# An antibody Fv against an HNH nuclease domain-containing protein

Target, an HNH nuclease domain-containing protein: MAKSRRAKACDISQAVKAKVWERDQHRCIFCGSAVNVMPNAHVVPASDGGMGIEENIITACTRLAENDCHFRFDNGTKEERAAMYAQARAHLKQFYPNLENIEVRYKKYRF

Starting Fv, numbered sequentially along each chain: VH: QVQLKQSGPGLVQPGGSLSITCTVSGFSLTQNNVHWVRQSPGKGLEWLGVILFFGGKSYNTPFTSRLSINKDNSKSQVFFKMNSLQSNDTAIYYCARMDFFKLEPEQYWGQGTLVTVSA VL: DIQMTQSPVILSVSPGERVSFSCRASQSISSFLHWYQQRTNGSPRLLIKYASELESGIPSRFSGSGSGTDFTLSINSVESEDIADYYCQQFYTKRATFGAGTKLELK

Structure prediction before any mutation:
């Protein structure tokens, strides 16, 4: 099956991954690990329409890392996710001062 | 004003347990990590572990079997517990806030807790 | 864990001399290294951030250099207040391990 327009909008391009990687200094923004990390974590989840744009993507450590922050960010306890979401937003706000005005969710119709 | 205050000194028998409470003020444990470091005459400064703002933990490898770090965010307290102490565990134990990942990193250290393990 | 090796164990110098402290990492840590001073009965004091950035309030006679695996802390002209133990710490990983330290003493 071909990917829908929504699924494509939520995918992360190599260009976006490269920007995110350099922005985050090659480290997990949550635990600081520089080992077993990927610039591929959606702040607004892809399942909720979160687009693969740099204003919605952060670097997080993988399941091979001690804290598995990407997994915790997506699937952790309510308290854990709330703390991590707040940190992710604060992190992105440093680089995108107008973050509150940036639409990060896929919209079917553009104006 | 950022402060980290540690519970007082301890005398521990060999094989015994150590518990230190680090009470923080001027910052939130839901936004900041707390590290534990000890200093002994033979080894100098030795990083022991960290509890992360979201609750994640990491321990220095030699200590993983006998060290436990926990916290209570609402009470602004971090709890350090180490079991099976021996004489070479005699040291000053510190809790510290170390900002490694901020644009303007800052460090704040507790006053230290002297722990003596006597035979 | 990343091992940090400091040398020498003790440095003995005369006041006014230049002194250098060595720190070597067991793998590349880029420039993610801090230098600390600790005087007798004091808590550790941050001197140099990111291998080379002087911390606010630290005298300009202190400097740091290096990247990768080999790092150097230098004091251009040692003063009596510089008598202390000096530590490097890597933070390339969250297991932010220290070197064993170098003691600076005056002749």
């Amino acid at each position: 099956m071909a990917k829908s327009r929504r699924a494509k909008a939520c995918d992360i391009s190599q260009a976006v991954k490269a920007k995110v990687w350099e922005r985050d200094q090659h480290r997990c923004i949550f635990c600081g690990s520089a080992v077993n990390v990927m610039p591929n974590a959606h702040v607004v989840p892809a399942s909720d329409g979160g687009m693969g744009i740099e204003e919605n993507i952060i670097t997080a450590c993988t399941r091979l890392a001690e804290n598995d922050c990407h997994f915790r960010f997506d699937n952790g306890t309510k308290e854990e996710r709330a703390a991590m979401y707040a940190q992710a937003r604060a992190h992105l706000k440093q680089f995108y001062p107008n973050l509150e005005n940036i639409e990060v969710r896929y919209k079917k119709y553009r104006f | 004003q950022v402060q980290l205050k540690q519970s007082g000194p301890g005398l521990v028998q060999p094989g015994g347990s150590l518990s230190i409470t680090c009470t923080v003020s001027g910052f939130s444990l839901t936004q900041n990590n707390v590290h534990w470091v000890r200093q002994s005459p033979g080894k100098g400064l030795e990083w022991l572990g960290v509890i992360l703002f979201f609750g994640g933990k990491s321990y220095n490898t030699p200590f993983t079997s006998r060290l436990s770090i926990n916290k209570d965010n609402s009470k602004s307290q971090v709890f350090f517990k180490m079991n099976s102490l021996q004489s070479n565990d005699t040291a000053i134990y510190y809790c510290a806030r170390m900002d490694f990942f901020k644009l303007e990193p800052e460090q704040y250290w507790g006053q230290g807790t002297l722990v003596t393990v006597s035979a | 864990d990343i091992q940090m090796t400091q040398s020498p164990v003790i440095l003995s110098v005369s006041p006014g001399e230049r002194v250098s402290f060595s720190c070597r990492a067991s793998q590349s840590i880029s420039s993610f290294l801090h230098w600390y001073q600790q005087r007798t009965n004091g808590s550790p004091r941050l001197l140099i951030k990111y291998a080379s950035e002087l911390e606010s309030g630290i005298p300009s006679r202190f400097s740091g250099s290096g990247s990768g695996t080999d790092f150097t802390l230098s004091i251009n002209s040692v003063e009596s207040e510089d008598i202390a133990d000096y530590y490097c710490q890597q933070f390339y990983t969250k297991r932010a391990t220290f070197g064993a330290g170098t003691k600076l003493e005056l002749k």

All structures and outcomes here are computed, and none has been checked by experiment.

## The CDR3 loops and their neighbours

The first design puts phenylalanine in place of heavy Leu103, and predicted binding is essentially unchanged. The leucine only grazes target Gln94, whereas the ring rests on target Phe95. Contacts elsewhere shift without net benefit, and the starting design remains the parent.

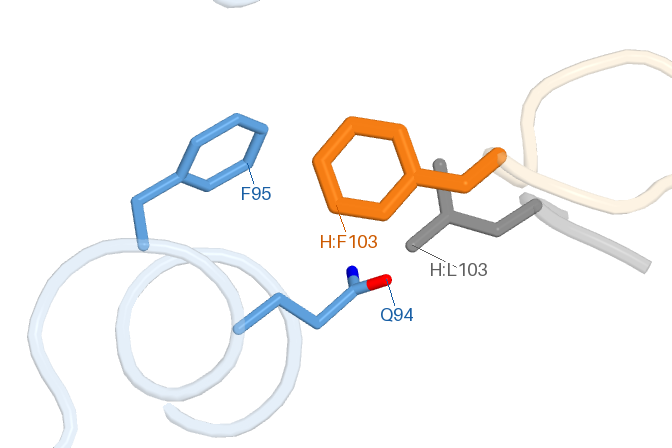
Phenylalanine in place of heavy Leu103 near target Gln94 and Phe95, with the old side chain gray, the new one orange and target residues blue. In every panel, a dashed line is a polar contact in that particular model; the text follows the consensus of the predictions, so the two can differ.

Aspartate in place of light Phe91 is expected to enhance affinity. Both residues hydrogen-bond to target Arg27 through the backbone, but aspartate adds a salt bridge. Pairing the arginine's positive charge is the likely benefit, though nearby heavy-chain contacts also rearrange. This design becomes the parent.

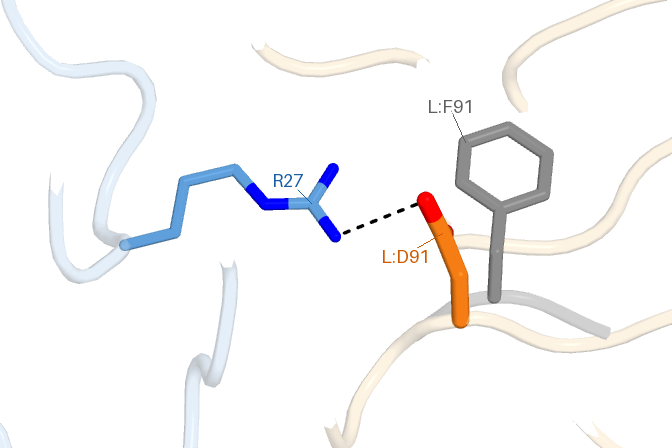
Aspartate in place of light Phe91, with target Arg27.

With leucine in place of heavy Phe54, tyrosine in place of heavy Phe101 and threonine in place of light Tyr50, predicted binding is much weaker. In the parent, heavy Phe54 lies against target Cys69, Arg72 and Met84, heavy Phe101 covers target Arg27 and Ile29 through Gly32, and light Tyr50 hydrogen-bonds to target Arg27. The variant yields no reliable bound structure, so the cause cannot be located, and it is dropped.

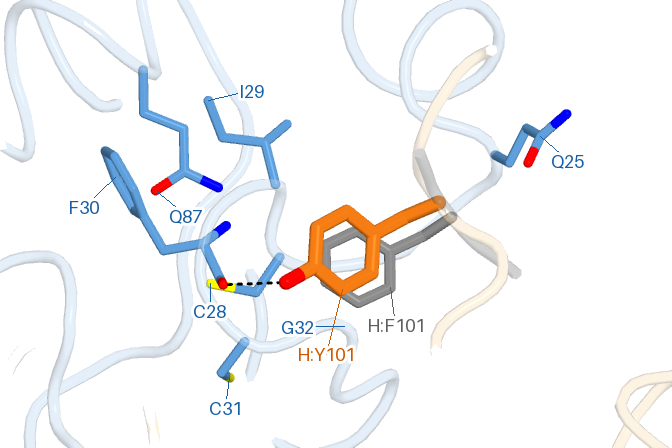
Tyrosine in place of heavy Phe101, with target Gln25, Cys28 through Gly32, and Gln87.

Arginine in place of heavy Gly56, leucine in place of heavy Phe101 and phenylalanine in place of light Tyr50 together leave predicted affinity about level. The arginine hydrogen-bonds to the backbone of target Glu66 and Asn67 but sits near the like charge of target Arg72. The leucine gives up most of the old ring's contact, and light Phe50 trades its hydrogen bond for packing on target Gln25 and Arg27. Gains and losses may cancel, and the parent stays.

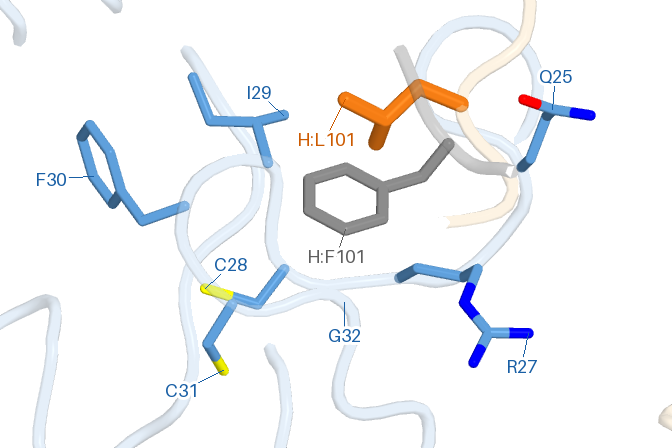
Leucine in place of heavy Phe101, with target Gln25 and Arg27 through Gly32.

An all-light-chain design has phenylalanine in place of Tyr50, asparagine in place of Tyr92 and serine in place of Arg95. It is predicted to bind far more weakly and is discarded. Position 50 loses its hydrogen bond to target Arg27, position 92 its backbone hydrogen bond to target Ala34 and its packing on target Ala34 and Val35, and position 95 its salt bridge to target Glu66. The latter two mutations are the likelier causes, since light Phe50 was tolerated in the previous combination.

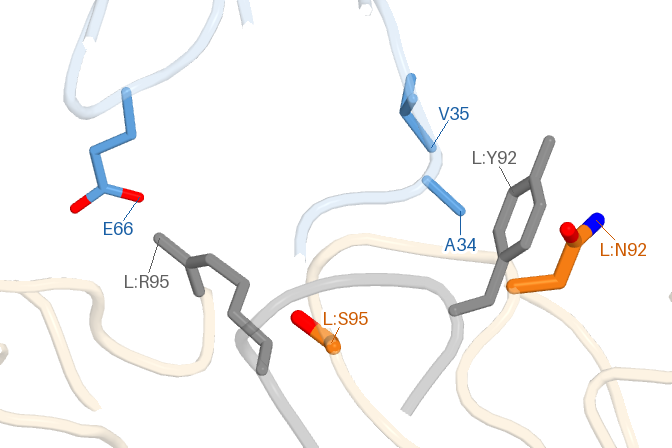
Asparagine in place of light Tyr92 and serine in place of light Arg95, with target Ala34, Val35 and Glu66.

## Heavy CDR3 and target Gln94

Glutamine in place of heavy Leu103 is expected to help, and it is carried forward. Both side chains lie against target Gln94, and no new hydrogen bond appears. Elsewhere, heavy Phe54 gains contact with target Glu80 while heavy Ser58 loses a hydrogen bond to target Asn67. The contacts do not clearly explain the gain.

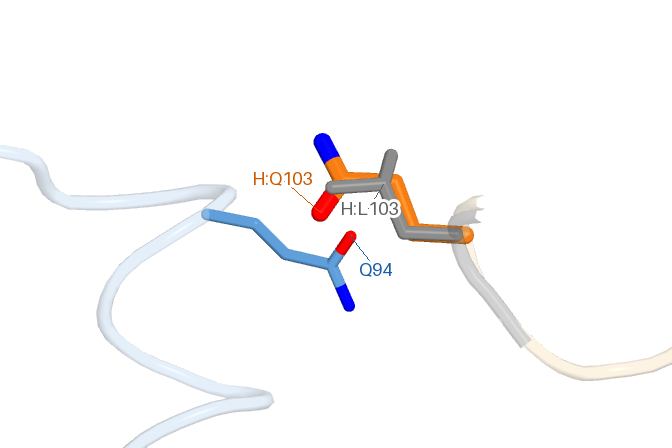
Glutamine in place of heavy Leu103, with target Gln94.

Phenylalanine in place of the new heavy Gln103 is expected to hurt. The ring still meets target Gln94, but the distant changes at heavy Phe54 and Ser58 reverse. Extra hydrophobic bulk alone seems to offer nothing here, and glutamine stays.

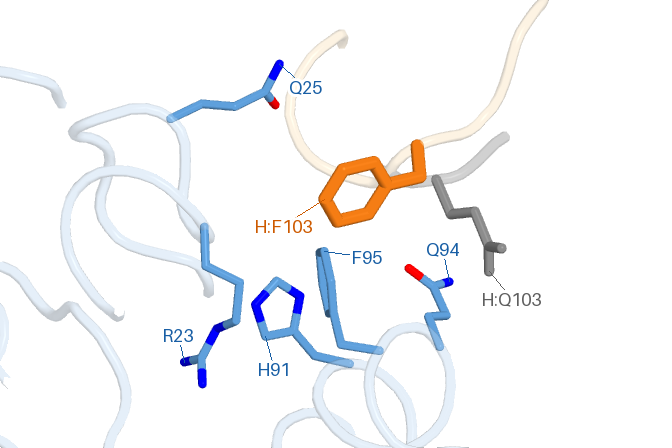
Phenylalanine in place of heavy Gln103, with target residues including His91, Gln94 and Phe95.

Predicted binding is also weaker with leucine in place of heavy Phe101, asparagine in place of heavy Gln103 and leucine in place of light Phe32. Each smaller side chain reaches less of the target: heavy 101 loses target Phe30 and Cys31, heavy 103 hardly reaches target Gln94, and light 32 loses target Ala34. Light Tyr50's hydrogen bond to target Arg27 also goes. The cost may be cumulative, and the parent is kept.

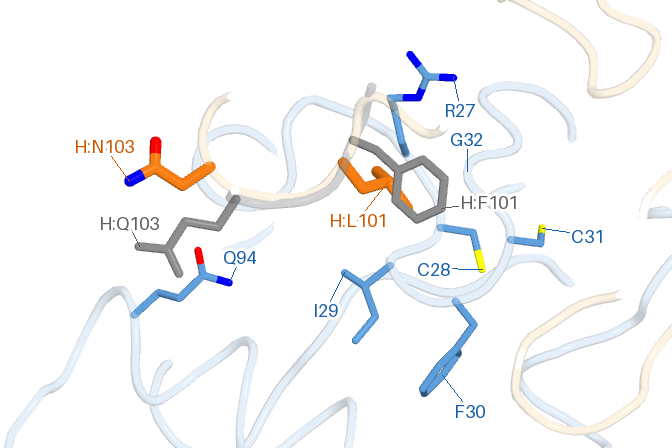
Leucine in place of heavy Phe101 and asparagine in place of heavy Gln103, with target Arg27 through Gly32 and Gln94.

## The target helix around Gln87

Tyrosine in place of heavy Phe53 is expected to reduce affinity sharply. The phenylalanine nestles among target Phe30, Ala83, Met84 and Gln87, while tyrosine loses the alanine and methionine. Only a hydroxyl has been added, which suggests a snug, largely nonpolar pocket with no good place for it. Phenylalanine is retained.

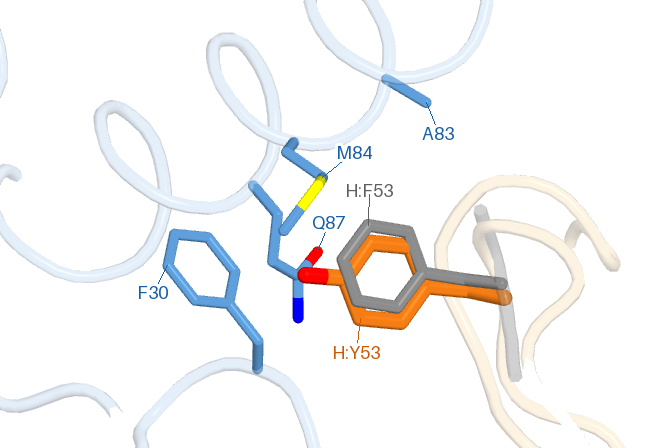
Tyrosine in place of heavy Phe53, with target Phe30, Ala83, Met84 and Gln87.

Serine in place of heavy Gln31 makes little predicted difference and is not adopted. A glancing contact with target Gln87 becomes a backbone hydrogen bond, but light Arg95 loses its salt bridge to target Glu66, perhaps offsetting it.

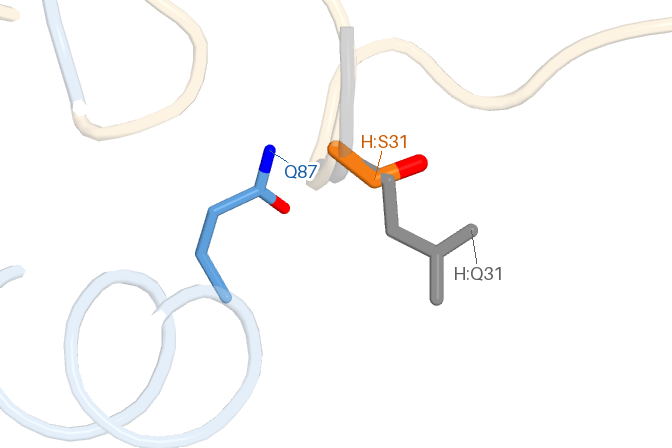
Serine in place of heavy Gln31, with target Gln87.

## Light CDR3 and the heavy-chain aromatics

Combining phenylalanine in place of heavy Gln103, glutamate in place of light Ser30 and asparagine in place of light Lys94 gives stronger predicted binding and a new parent. The ring moves from the glutamine's partner, target Gln94, onto target Phe95. The glutamate just brushes target His26, and the asparagine keeps the lysine's contact with target Cys31 but not with target Asn67. Since the same heavy mutation was unfavorable alone, the benefit probably comes from the light mutations or from the combination.

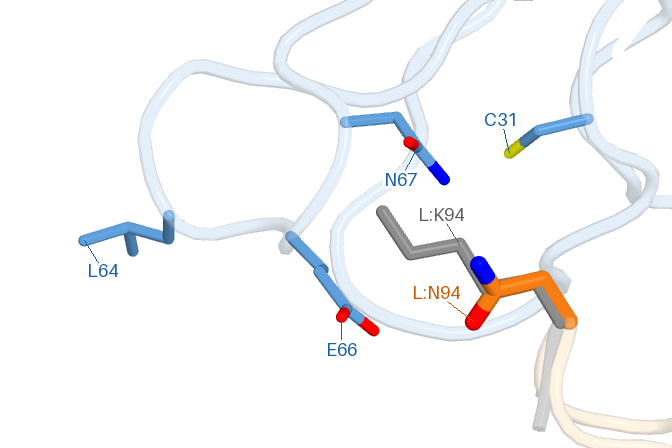
Asparagine in place of light Lys94, with target Cys31, Leu64, Glu66 and Asn67.

Phenylalanine in place of heavy Asn33, histidine in place of heavy Lys102 and tryptophan in place of light Asp91 are expected to hurt badly, and none is kept. Heavy Phe33 adds packing on target Phe30 and Cys31, and heavy 102 makes no lasting contact either way. The tryptophan preserves the backbone hydrogen bond to target Arg27 but removes the salt bridge, a plausible part of the loss.

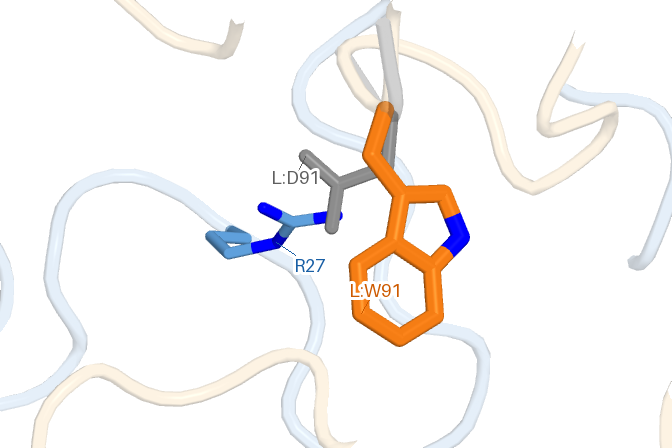
Tryptophan in place of light Asp91, with target Arg27.

A design with leucine in place of heavy Phe53, histidine in place of light Glu30 and glutamine in place of light Asp91 is predicted to bind more weakly. The leucine touches the same pocket residues as the ring, and the histidine loses only a marginal contact with target His26. Neutral glutamine again forfeits the salt bridge to target Arg27, the clearest suspect. The parent stands.

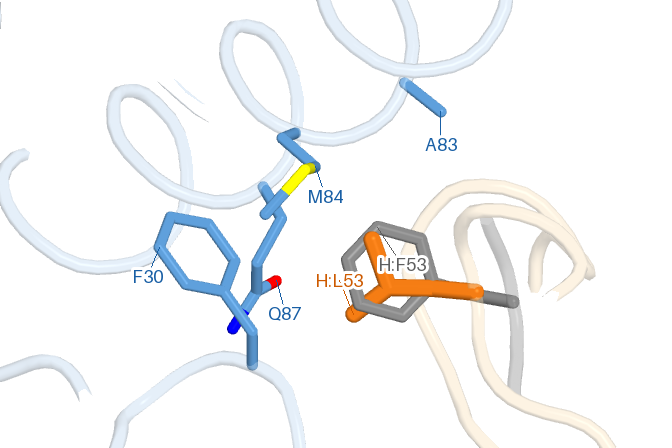
Leucine in place of heavy Phe53, with target Phe30, Ala83, Met84 and Gln87.

Leucine in place of heavy Phe53, now with proline in place of heavy Phe101 and leucine in place of light Tyr92, makes predicted binding much weaker and is rejected. The pocket contacts persist, and heavy 101 only skims target Gln25 in both this model and the parent's. Light Leu92 keeps its backbone hydrogen bond to target Ala34 but no longer packs against it. These small changes hardly explain the drop, though proline may distort heavy CDR3.

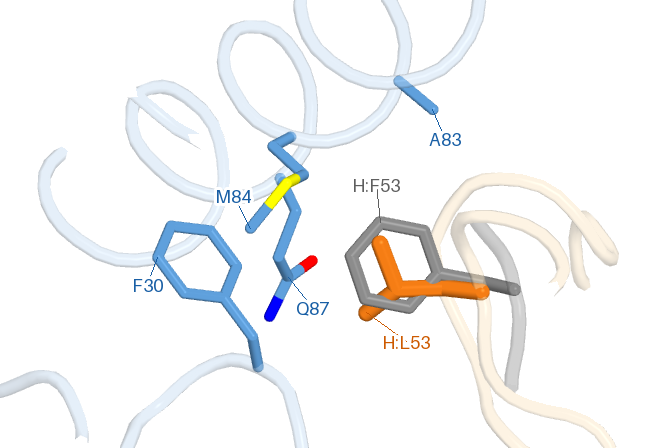
Leucine in place of heavy Phe53, beside target Phe30, Ala83, Met84 and Gln87.

Tyrosine in place of heavy Phe53, histidine in place of heavy Phe103 and tryptophan in place of light Tyr92 are together expected to reduce affinity greatly. The original residues engage the target's Met84 pocket, Phe95, and Ala34 with Val35, respectively, but the variant cannot be placed on the target with confidence. Heavy Tyr53 could suffice as the cause, given its effect alone. The parent is unchanged.

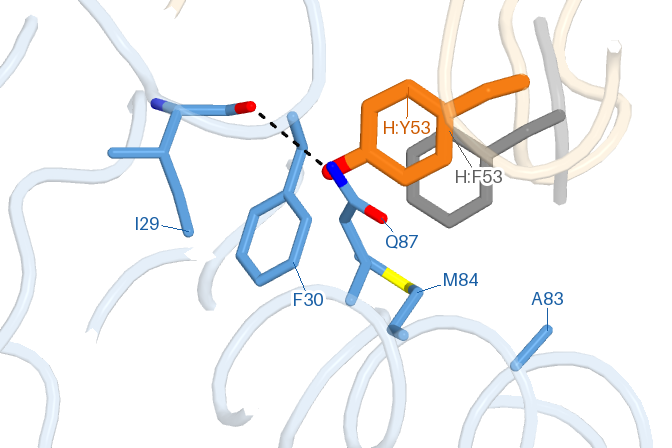
Tyrosine in place of heavy Phe53, with target Ile29, Phe30, Ala83, Met84 and Gln87.

## The rim of the interface

With serine in place of heavy Gln31, proline in place of heavy Gly56 and asparagine in place of heavy Gln107, the Fv is predicted to bind more tightly and becomes the parent. Serine again makes the backbone hydrogen bond to target Gln87, proline packs on target Arg72 where glycine scarcely reached, and heavy 107 stays clear of the target. Hydrogen bonds also form from heavy Asn33 to the target Phe30 backbone and from the heavy Phe101 backbone to target Gln25. Proline may steady heavy CDR2, but its contribution is not isolated.

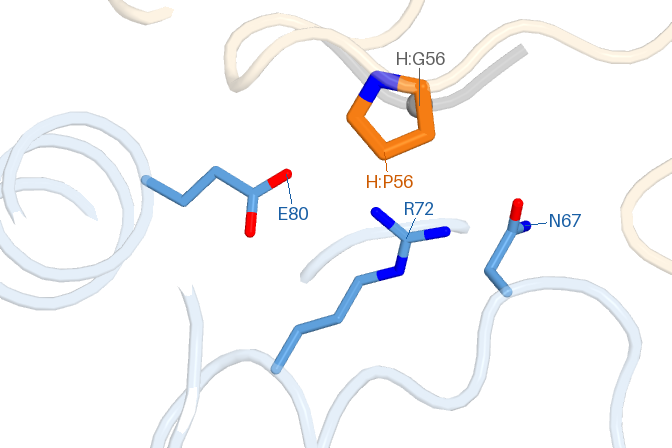
Proline in place of heavy Gly56, with target Asn67, Arg72 and Glu80.

Leucine in place of light Tyr50 leaves predicted binding about the same. In this parent the tyrosine only brushes target Gln25 and Arg27, so losing that contact appears to cost little. The mutation is not taken up.

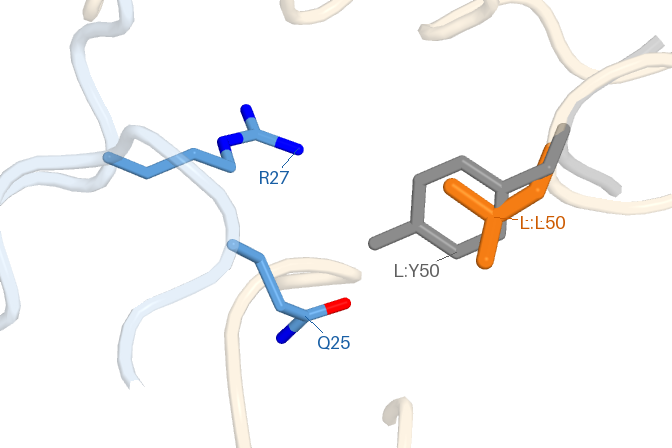
Leucine in place of light Tyr50, with target Gln25 and Arg27.

Phenylalanine in place of heavy Leu52, proline in place of heavy Asp99 and serine in place of light Thr93 are expected to have little net effect. The ring keeps target Cys31 but loses target Asn67, while the other two positions make little or no contact. Heavy Phe100 newly engages target Arg27, but the hydrogen bonds from heavy Ser31, Asn33 and Phe101 disappear. The exchange looks even, and the parent stays.

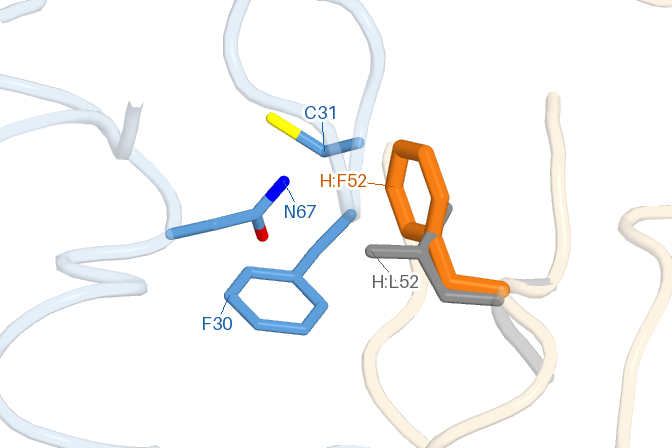
Phenylalanine in place of heavy Leu52, with target Phe30, Cys31 and Asn67.

## What the target favors

The best design differs from the start by heavy Ser31, Pro56, Phe103 and Asn107 and light Glu30, Asp91 and Asn94. Its interface is modelled with confidence, and it is predicted to bind far more tightly than the starting Fv.

Final sequence: VH: QVQLKQSGPGLVQPGGSLSITCTVSGFSLTSNNVHWVRQSPGKGLEWLGVILFFGPKSYNTPFTSRLSINKDNSKSQVFFKMNSLQSNDTAIYYCARMDFFKFEPENYWGQGTLVTVSA VL: DIQMTQSPVILSVSPGERVSFSCRASQSIESFLHWYQQRTNGSPRLLIKYASELESGIPSRFSGSGSGTDFTLSINSVESEDIADYYCQQDYTNRATFGAGTKLELK

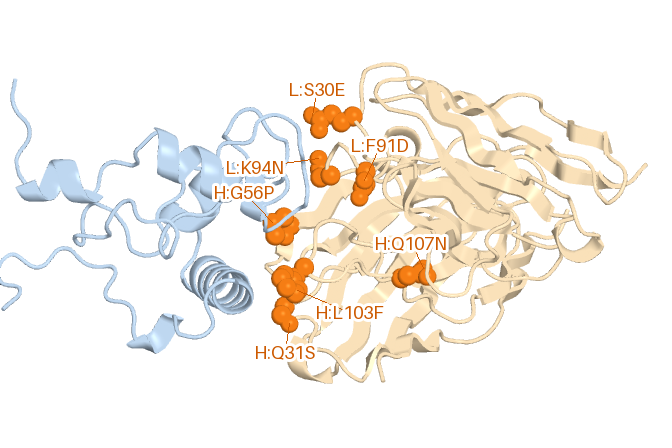
The final complex, with the target pale blue, the binder pale orange and side chains that differ from the start as orange spheres.

The predictions favor a nonpolar core flanked by matched charges. The best-supported choices are phenylalanine at heavy 53, in the pocket of target Phe30, Ala83, Met84 and Gln87, and aspartate at light 91, opposite target Arg27. Evidence from combined mutations also favors keeping light Tyr92 against target Ala34 and Val35, light Arg95 opposite target Glu66, and heavy Phe54 beside target Met84. Heavy Phe101 covers the target's Arg27 to Gly32 loop, although one combination tolerates leucine there.

At the rim, the favored design uses compact residues at heavy 31 and 56 and light 94, none shown to help alone. The preference at heavy 103 depends on context, and light 50 appears permissive. The predictions argue against a hydroxyl on the heavy 53 ring, an uncharged residue at light 91, and shrinking several contacting side chains at once.